# Shaping a minibinder for a Streptacidiphilus YbhB/YbcL protein

The target, a YbhB/YbcL family Raf kinase inhibitor-like protein from Streptacidiphilus: MHRTTVRTAALVAPLLALAGCGSSSAPAQSSTPAAITLTSSAFADSQTIPTQYTCSGTGTIPPLSWTGVPKDTAWLALYMEDTSAADLTHWYTVEIPAGTTGVTEGQQPQGHIVTTYLPPCPEGGTEDDYVFTVYALPKGYSPTKIGKVIAFDPTGLHAHAIGEGTLTGTFYRKP

The starting minibinder, 63 residues long: MTKEEKLDKFMKDLEKYASDDSFEAIRKRAELYNKFMYDLRKNGGGDDKEIYKKMKEYEKKLQ

A model of the two together, with the target as the first chain:
């Protein structure tokens, strides 16, 4: 008694949802630079900068090392800022040779000096964060015109860099 | 020198380069600015709002 005619229709689901990640995309005219690894033999990322590299010591240029510079790099820039001191540039050198892999302790790297090394020097009784950045720049880009401004702004470097790496050190200055 | 005297000297020195858009003049203004600000912070004056106000007024004049 009584039919059950239910044709089980084979549901062919469209398989398009799995095409998401196998294509080698053409390189975007990309806003994301390659990761440069920037380190120091004197301090680890987010750790204390030794006193000898600060205004509480001799103010020696710290040793730096980096890897991962893209092969199409024409020149490097080295930039240092205090995140608590708006408009103060602690170190800035442009046109560093692309083959450069670090800074020897106590030695200014080769390049065009915009701002000499100013040692970490927070207000007494405070601790500041100091961010070192290496930028890799392509052929045909020149440093952003500093114009008539007093303080340097590296926005043009960040916008045009094909490689970028950061290192943060901290320093507490006694009262 | 007092902070006010250092600021006045800085502004006077900065004026020597104020009308010059050459790279060397721009580098010289940046050097003067960083030296003044670094010394101010080193000597306990880095949060002085009146000094920052005068510097921002000067920056506008350079534009």

The binder meets the site mainly through its second helix. Its Asn34 lies against target Leu88, Thr89, Thr115 and Leu118, its Tyr38 against target His90, Leu118, Pro119 and Cys121, and its Arg41 forms salt bridges with target Asp82 and Asp128. Near the start of that helix, Phe23 rests on target His112.

All structures and outcomes here are computed predictions, plausible but untested by experiment. Each candidate is built from and compared with the reference, the best design so far.

## 1. D21Q, D47Y, Q63T

What happens when the binder's loops take D21Q, D47Y and Q63T? Predicted affinity is lower. Binder Asp21 and Gln63 only graze target Lys148 and Val149, respectively, and binder Asp47 has no steady partner. The candidate cannot be placed reliably, and such faint contacts do not explain why.

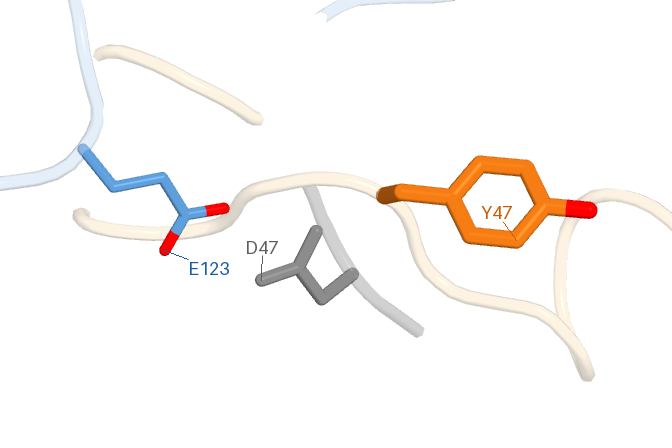
D47Y overlaid on the reference pose near target Glu123, with the old side chain gray, the new one orange and the target's residues blue. Here and below, any dashes link polar atoms that lie close in one sampled model; a bond that most other predictions lack is treated as absent in the text.

## 2. R27M, N34K, G46R, D47N

How does the binder fare with R27M, N34K, G46R and D47N? Computed binding goes down sharply, and no dependable complex emerges. Of the replaced residues, only Asn34 is well engaged, with a hydrogen bond to the backbone of target Thr89. A long, charged lysine may fit poorly there, though the other substitutions could share the blame.

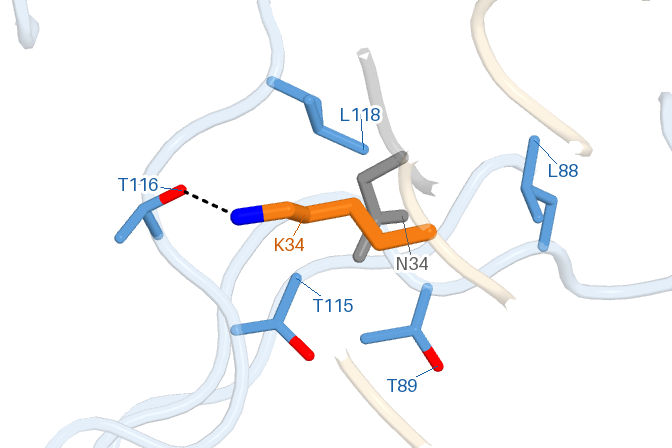
N34K among target Leu88, Thr89, Thr115 and Leu118.

## 3. Y38F, D47K, E59M

What should we expect from Y38F, D47K and E59M? The set is predicted to be strongly deleterious, leaving the binder's position uncertain. Binder Tyr38 hydrogen-bonds to the backbone of target Pro119. Phenylalanine keeps the ring but lacks the hydroxyl, a plausible cause given how little the other replaced residues touch the target.

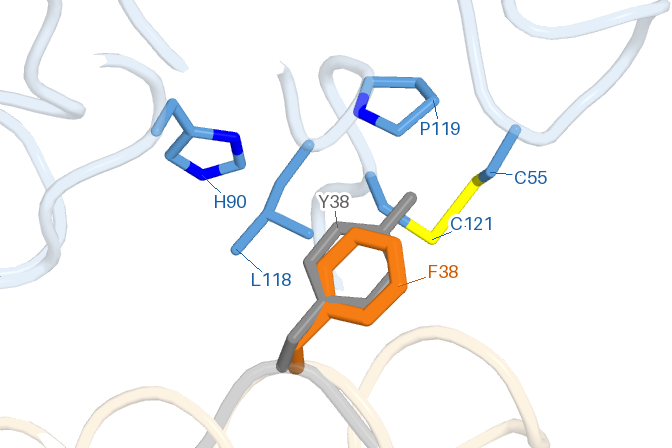
Y38F beside target His90, Leu118, Pro119 and Cys121.

## 4. F23N, G44N, D47N

Where do the asparagines of F23N, G44N and D47N take us? Predicted binding is reduced. The binder shifts, and its previously unengaged position 47 now hydrogen-bonds to target Asp82 and Cys121, while binder Asn34 loses target Leu88. Binder Asn23 still meets target His112, but offers less nonpolar surface than phenylalanine. New hydrogen bonds need not bring a net gain.

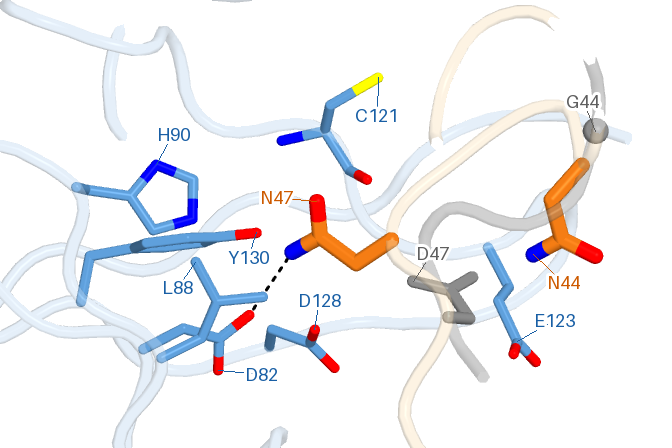
D47N and G44N near target Asp82, Cys121 and Glu123, with the old binder overlaid on the new pose.

## 5. Y38S, D47R

What follows from pairing Y38S with D47R? Predicted affinity is far lower, with no trustworthy placement, so the starting design remains the reference. Serine has a hydroxyl, but is probably too short to reach the backbone of target Pro119 or cover target His90 and Leu118 as tyrosine does. The arginine's share is unknown.

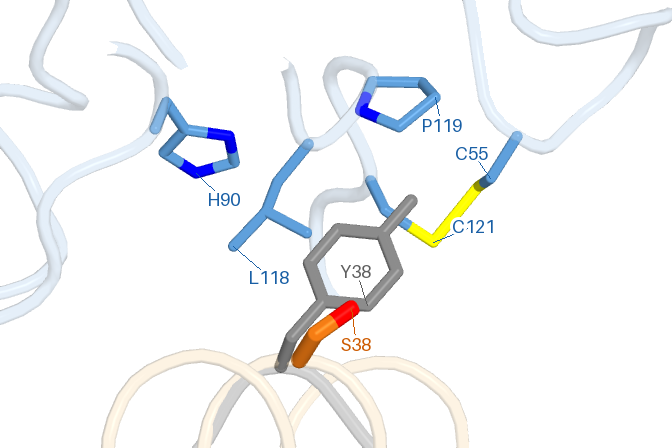
Y38S overlaid on the reference pose by target His90, Leu118 and Pro119.

## 6. R27Q, E31Q, N34A, G45F

Which way do R27Q, E31Q, N34A and G45F move the design? Computed binding goes up, and this candidate becomes the reference. Binder Gln27 hydrogen-bonds to the backbone of target Ile113, which arginine only brushed. Binder Gln31, unlike the unengaged glutamate, lies against target Thr115 and hydrogen-bonds to the side chain and backbone of target Thr116.

Binder Ala34 gives up the bond to target Thr89, and binder Phe45 finds no partner. The glutamines, able both to donate and to accept hydrogen bonds, may repay that loss, but no substitution is isolated.

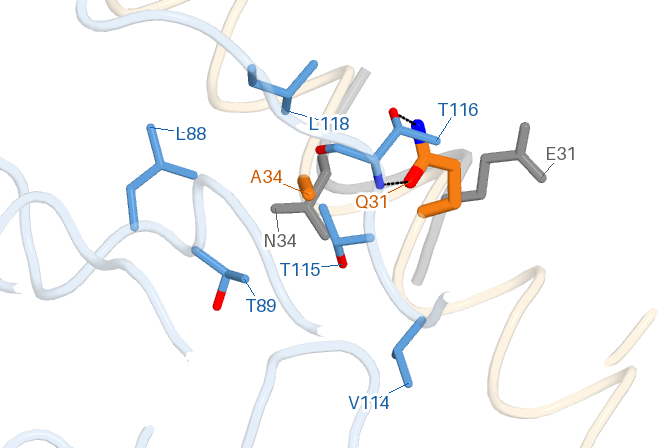
N34A and E31Q facing target Thr89, Thr115 and Thr116.

## 7. L14A, A34L

Suppose leucine and alanine trade places, through L14A and A34L? The exchange is predicted to be deleterious. Binder Leu34 settles against target Thr89 and Thr115, but binder Gln31 loses its bonds to target Thr116, and position 14 no longer reaches target Ile150. Bulk at 34 may keep the nearby glutamine from its partner.

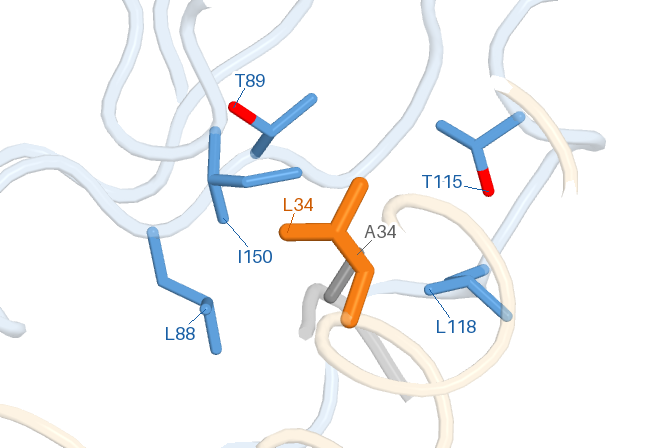
A34L beside target Leu88, Thr89 and Thr115.

## 8. S19K, M37L

What do S19K and M37L bring? Predicted affinity is higher, and both are carried forward. Binder position 19 stays clear of the target, while Leu37 meets target Leu88 just as methionine did. The less flexible leucine may be cheaper to hold in place, but the contacts themselves do not explain the gain.

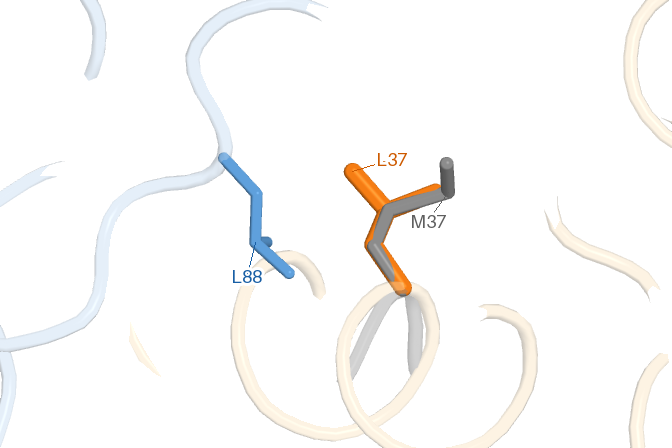
M37L next to target Leu88.

## 9. R29F, G44K

How does the interface respond to R29F and G44K? Predicted binding is reduced. Binder Phe29 gains contact with target Phe152, while position 44 loses its light touch on target Glu123. Binder Arg41 gains a salt bridge to target Asp82 but lets go of target Pro122 and its backbone bond to Glu123. These mixed changes point to no single cause.

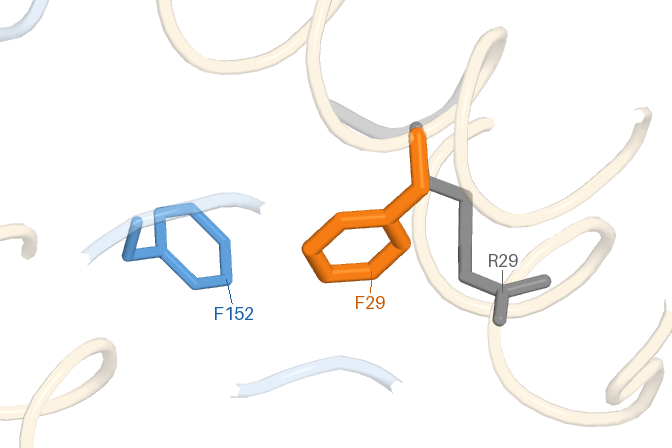
R29F next to target Phe152.

## 10. D21G, Q27R, Y33L, A34Y

And if we combine D21G, Q27R, Y33L and A34Y? Computed binding goes down steeply, and the bound arrangement is unresolved. The binder gives up the glutamine that bonds to target Ile113. Tyrosine at 34 may also crowd target Thr89 and Thr115, which alanine merely skims.

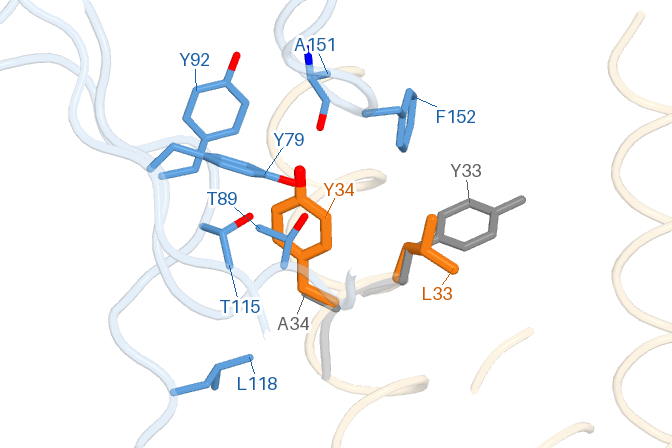
A34Y and Y33L overlaid on the reference pose near target Thr89, Thr115 and Phe152.

## 11. A30V, Y33W, L37M, R41M

What comes of A30V, Y33W, L37M and R41M? Predicted affinity is much lower, without a credible pose. In the reference, binder Arg41 forms a salt bridge with target Asp128 and a hydrogen bond with target Thr126. Uncharged methionine is probably a poor substitute, although extra bulk at binder position 30, against target Phe152, could also matter.

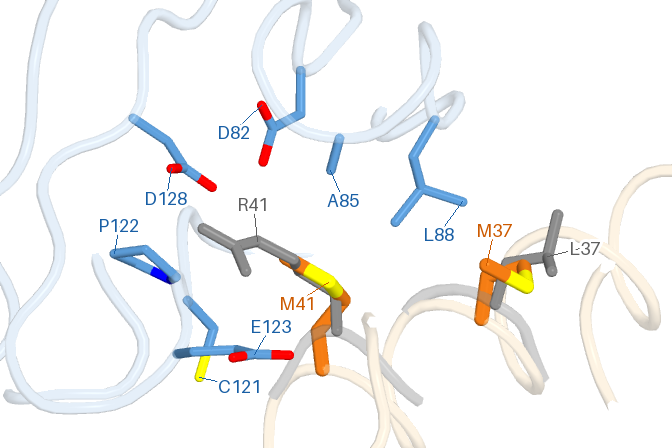
R41M and L37M near target Asp82, Leu88 and Asp128.

## 12. K35M, Y52K, Y58F

Do K35M, Y52K and Y58F help or hinder? Together they are predicted to be beneficial, giving a new reference. Binder Met35 lies on target Leu118 as lysine did, and its nonpolar side chain may suit that neighbour better. Binder positions 52 and 58 make no lasting contact, and Gln31 slips off target Thr115, so the explanation is tentative.

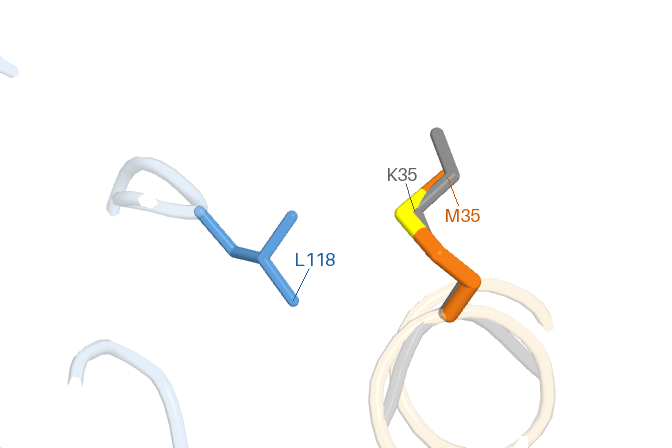
K35M beside target Leu118.

## 13. R29D, Q31W, Y33W, G44Y

What is the effect of R29D, Q31W, Y33W and G44Y? Predicted binding is greatly reduced, and the binder has no reliable position. In the reference, its Arg29 hydrogen-bonds to the backbone of target Lys148, and its Gln31 to target Thr116. Aspartate cannot donate as arginine does, and bulky tryptophan is unlikely to reproduce glutamine's bonds.

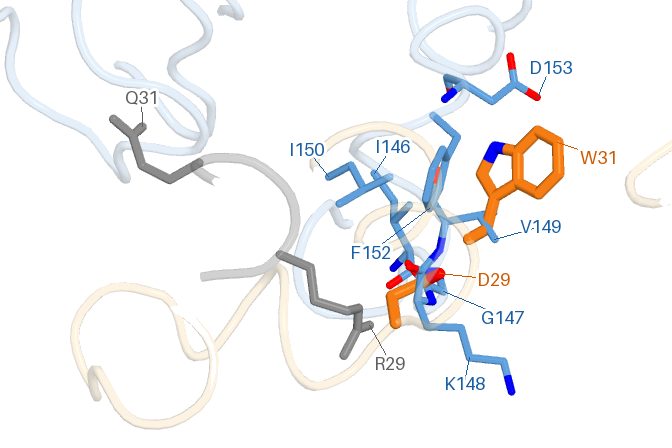
R29D and Q31W overlaid on the reference pose, with target Lys148, Ile150 and Phe152.

## 14. A30W, Y33W, L37S, Y38L

How does the second helix take A30W, Y33W, L37S and Y38L? The combination is predicted to be highly deleterious, and yields no convincing complex. Tryptophan may not fit where binder Ala30 meets target Ala151. Binder Ser37 offers target Leu88 little nonpolar surface, and binder Leu38 has no hydroxyl for target Pro119. Any of these could contribute.

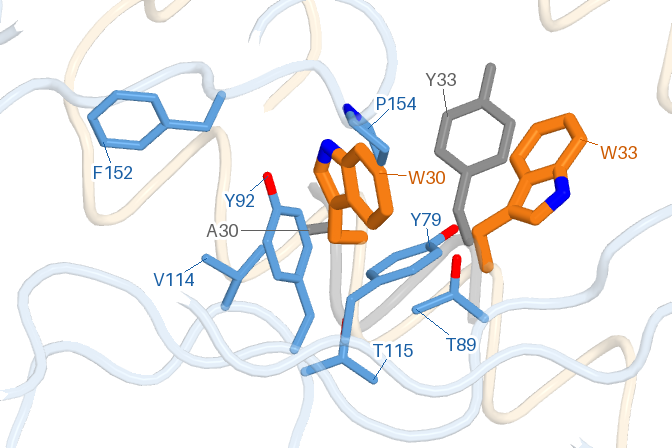
A30W and Y33W near target Tyr92, Thr115 and Phe152.

## 15. Q27R, Q31E, A34N

What if Q27R, Q31E and A34N restore the starting residues? Computed binding goes down a long way. Binder Asn34 recovers its bond to target Thr89, and Arg27 lies along target Ile113 and Val114, but binder Glu31 loses the hydrogen bonds to target Thr116. Since binder Phe45 stays, the comparison supports Gln27, Gln31 and Ala34 as a group.

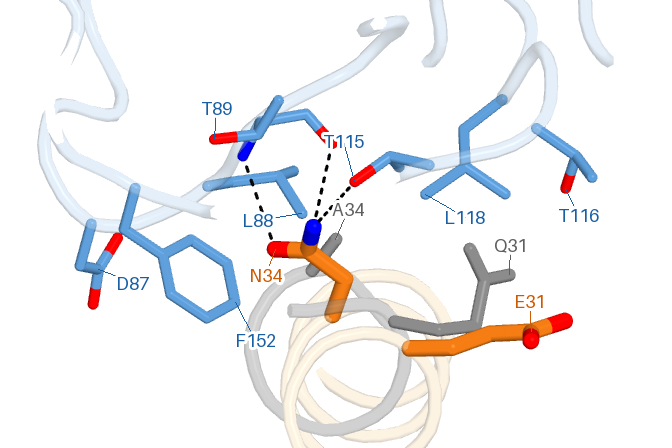
A34N and Q31E facing target Thr89, Thr115 and Thr116.

## 16. F23W, I26V, R29L, Y38D

Where do F23W, I26V, R29L and Y38D leave the binder? Its predicted affinity is far lower. Binder Trp23 trades target His112 for Thr144, while binder Val26 and Leu29 meet target Lys148, without arginine's hydrogen bond. Binder Asp38 hardly reaches the patch tyrosine covered, and a short, charged side chain probably suits that largely nonpolar surface badly.

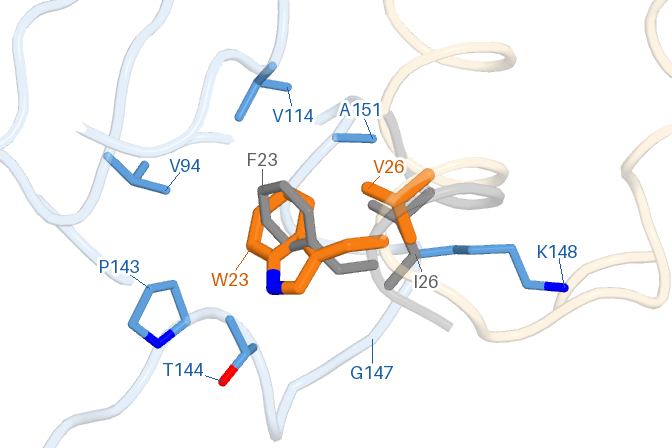
F23W and I26V near target Val94, Thr144 and Lys148.

## 17. L14Y, A25G, D47N, E59I

What about L14Y, A25G, D47N and E59I? Predicted binding is improved, and the candidate becomes the reference. Among the new residues, only Asn47 even grazes the target, at Glu123. Elsewhere, binder Leu37 gains target Asp87 and binder Tyr38 gains target Leu88, while binder Arg41 exchanges target Pro122 and a backbone bond to Glu123 for a salt bridge to Asp82. The same shifts accompany the predicted loss in candidate 15, so they do not explain this gain.

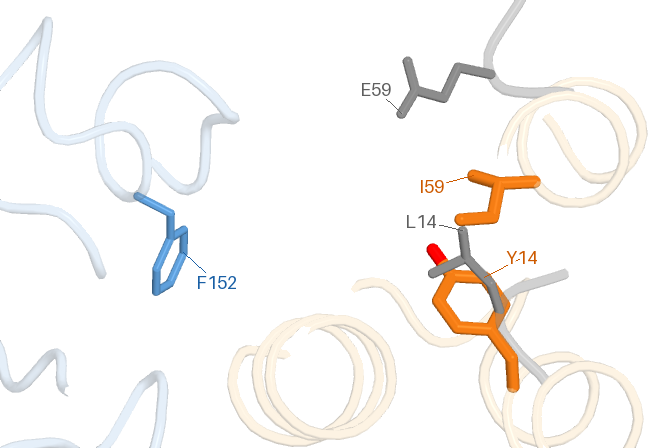
L14Y and E59I, shown with target Phe152.

## 18. Q31I, R41L, G44Y

How do Q31I, R41L and G44Y play out? Computed binding goes down markedly, with no well-defined pose. Isoleucine cannot make binder Gln31's hydrogen bonds to target Thr116, nor leucine binder Arg41's salt bridges to target Asp82 and Asp128. Leaving these polar groups without partners is the likely cost.

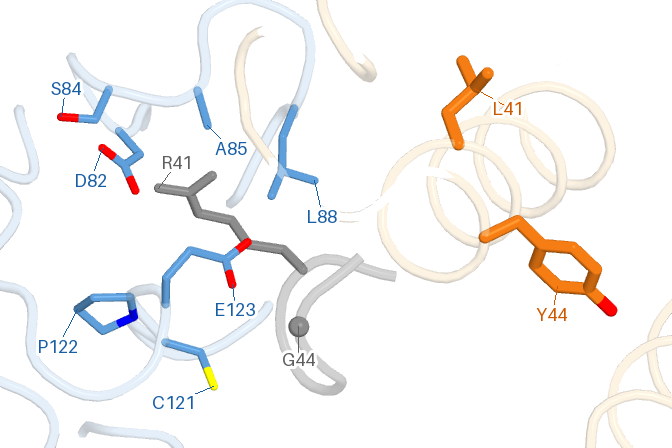
R41L and G44Y overlaid on the reference pose near target Asp82, Ala85 and Glu123.

## What the target wants from a binder

The best design overall is candidate 17, whose predicted affinity is far higher than the starting design's: MTKEEKLDKFMKDYEKYAKDDSFEGIQKRAQLYAMFLYDLRKNGFGNDKEIKKKMKEFIKKLQ

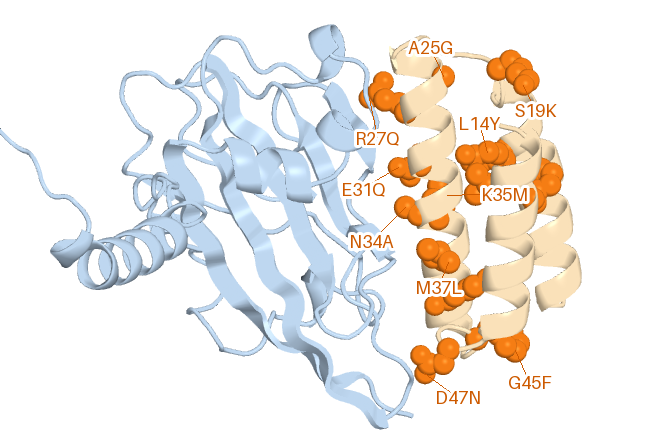
The whole final complex, with the target pale blue, the binder pale orange and side chains that differ from the start as orange spheres.

The predictions favor an interface carried by the binder's second helix. They prefer tyrosine at 38, with its ring against target His90 and Leu118 and a hydrogen bond to the backbone of target Pro119. They also favor arginine at 41 for target Asp82 and Asp128, and a neutral amide, glutamine, at 31 for target Thr116, accompanied by a small alanine at 34.

In support, binder Phe23 meets target His112, Gln27 meets target Val114, and Leu37 covers target Asp87 and Leu88. Binder Lys42 and Gly46 offer backbone hydrogen bonds to target Arg173 and Glu123, respectively, and in the final complex binder Lys52 forms a salt bridge with target Asp87.

Because substitutions always come in groups here, each preference is an inference. Within that limit, the predictions argue against replacing binder Tyr38, putting nonpolar residues at 31 or 41, enlarging Ala34, or accepting a new contact at the expense of these central ones.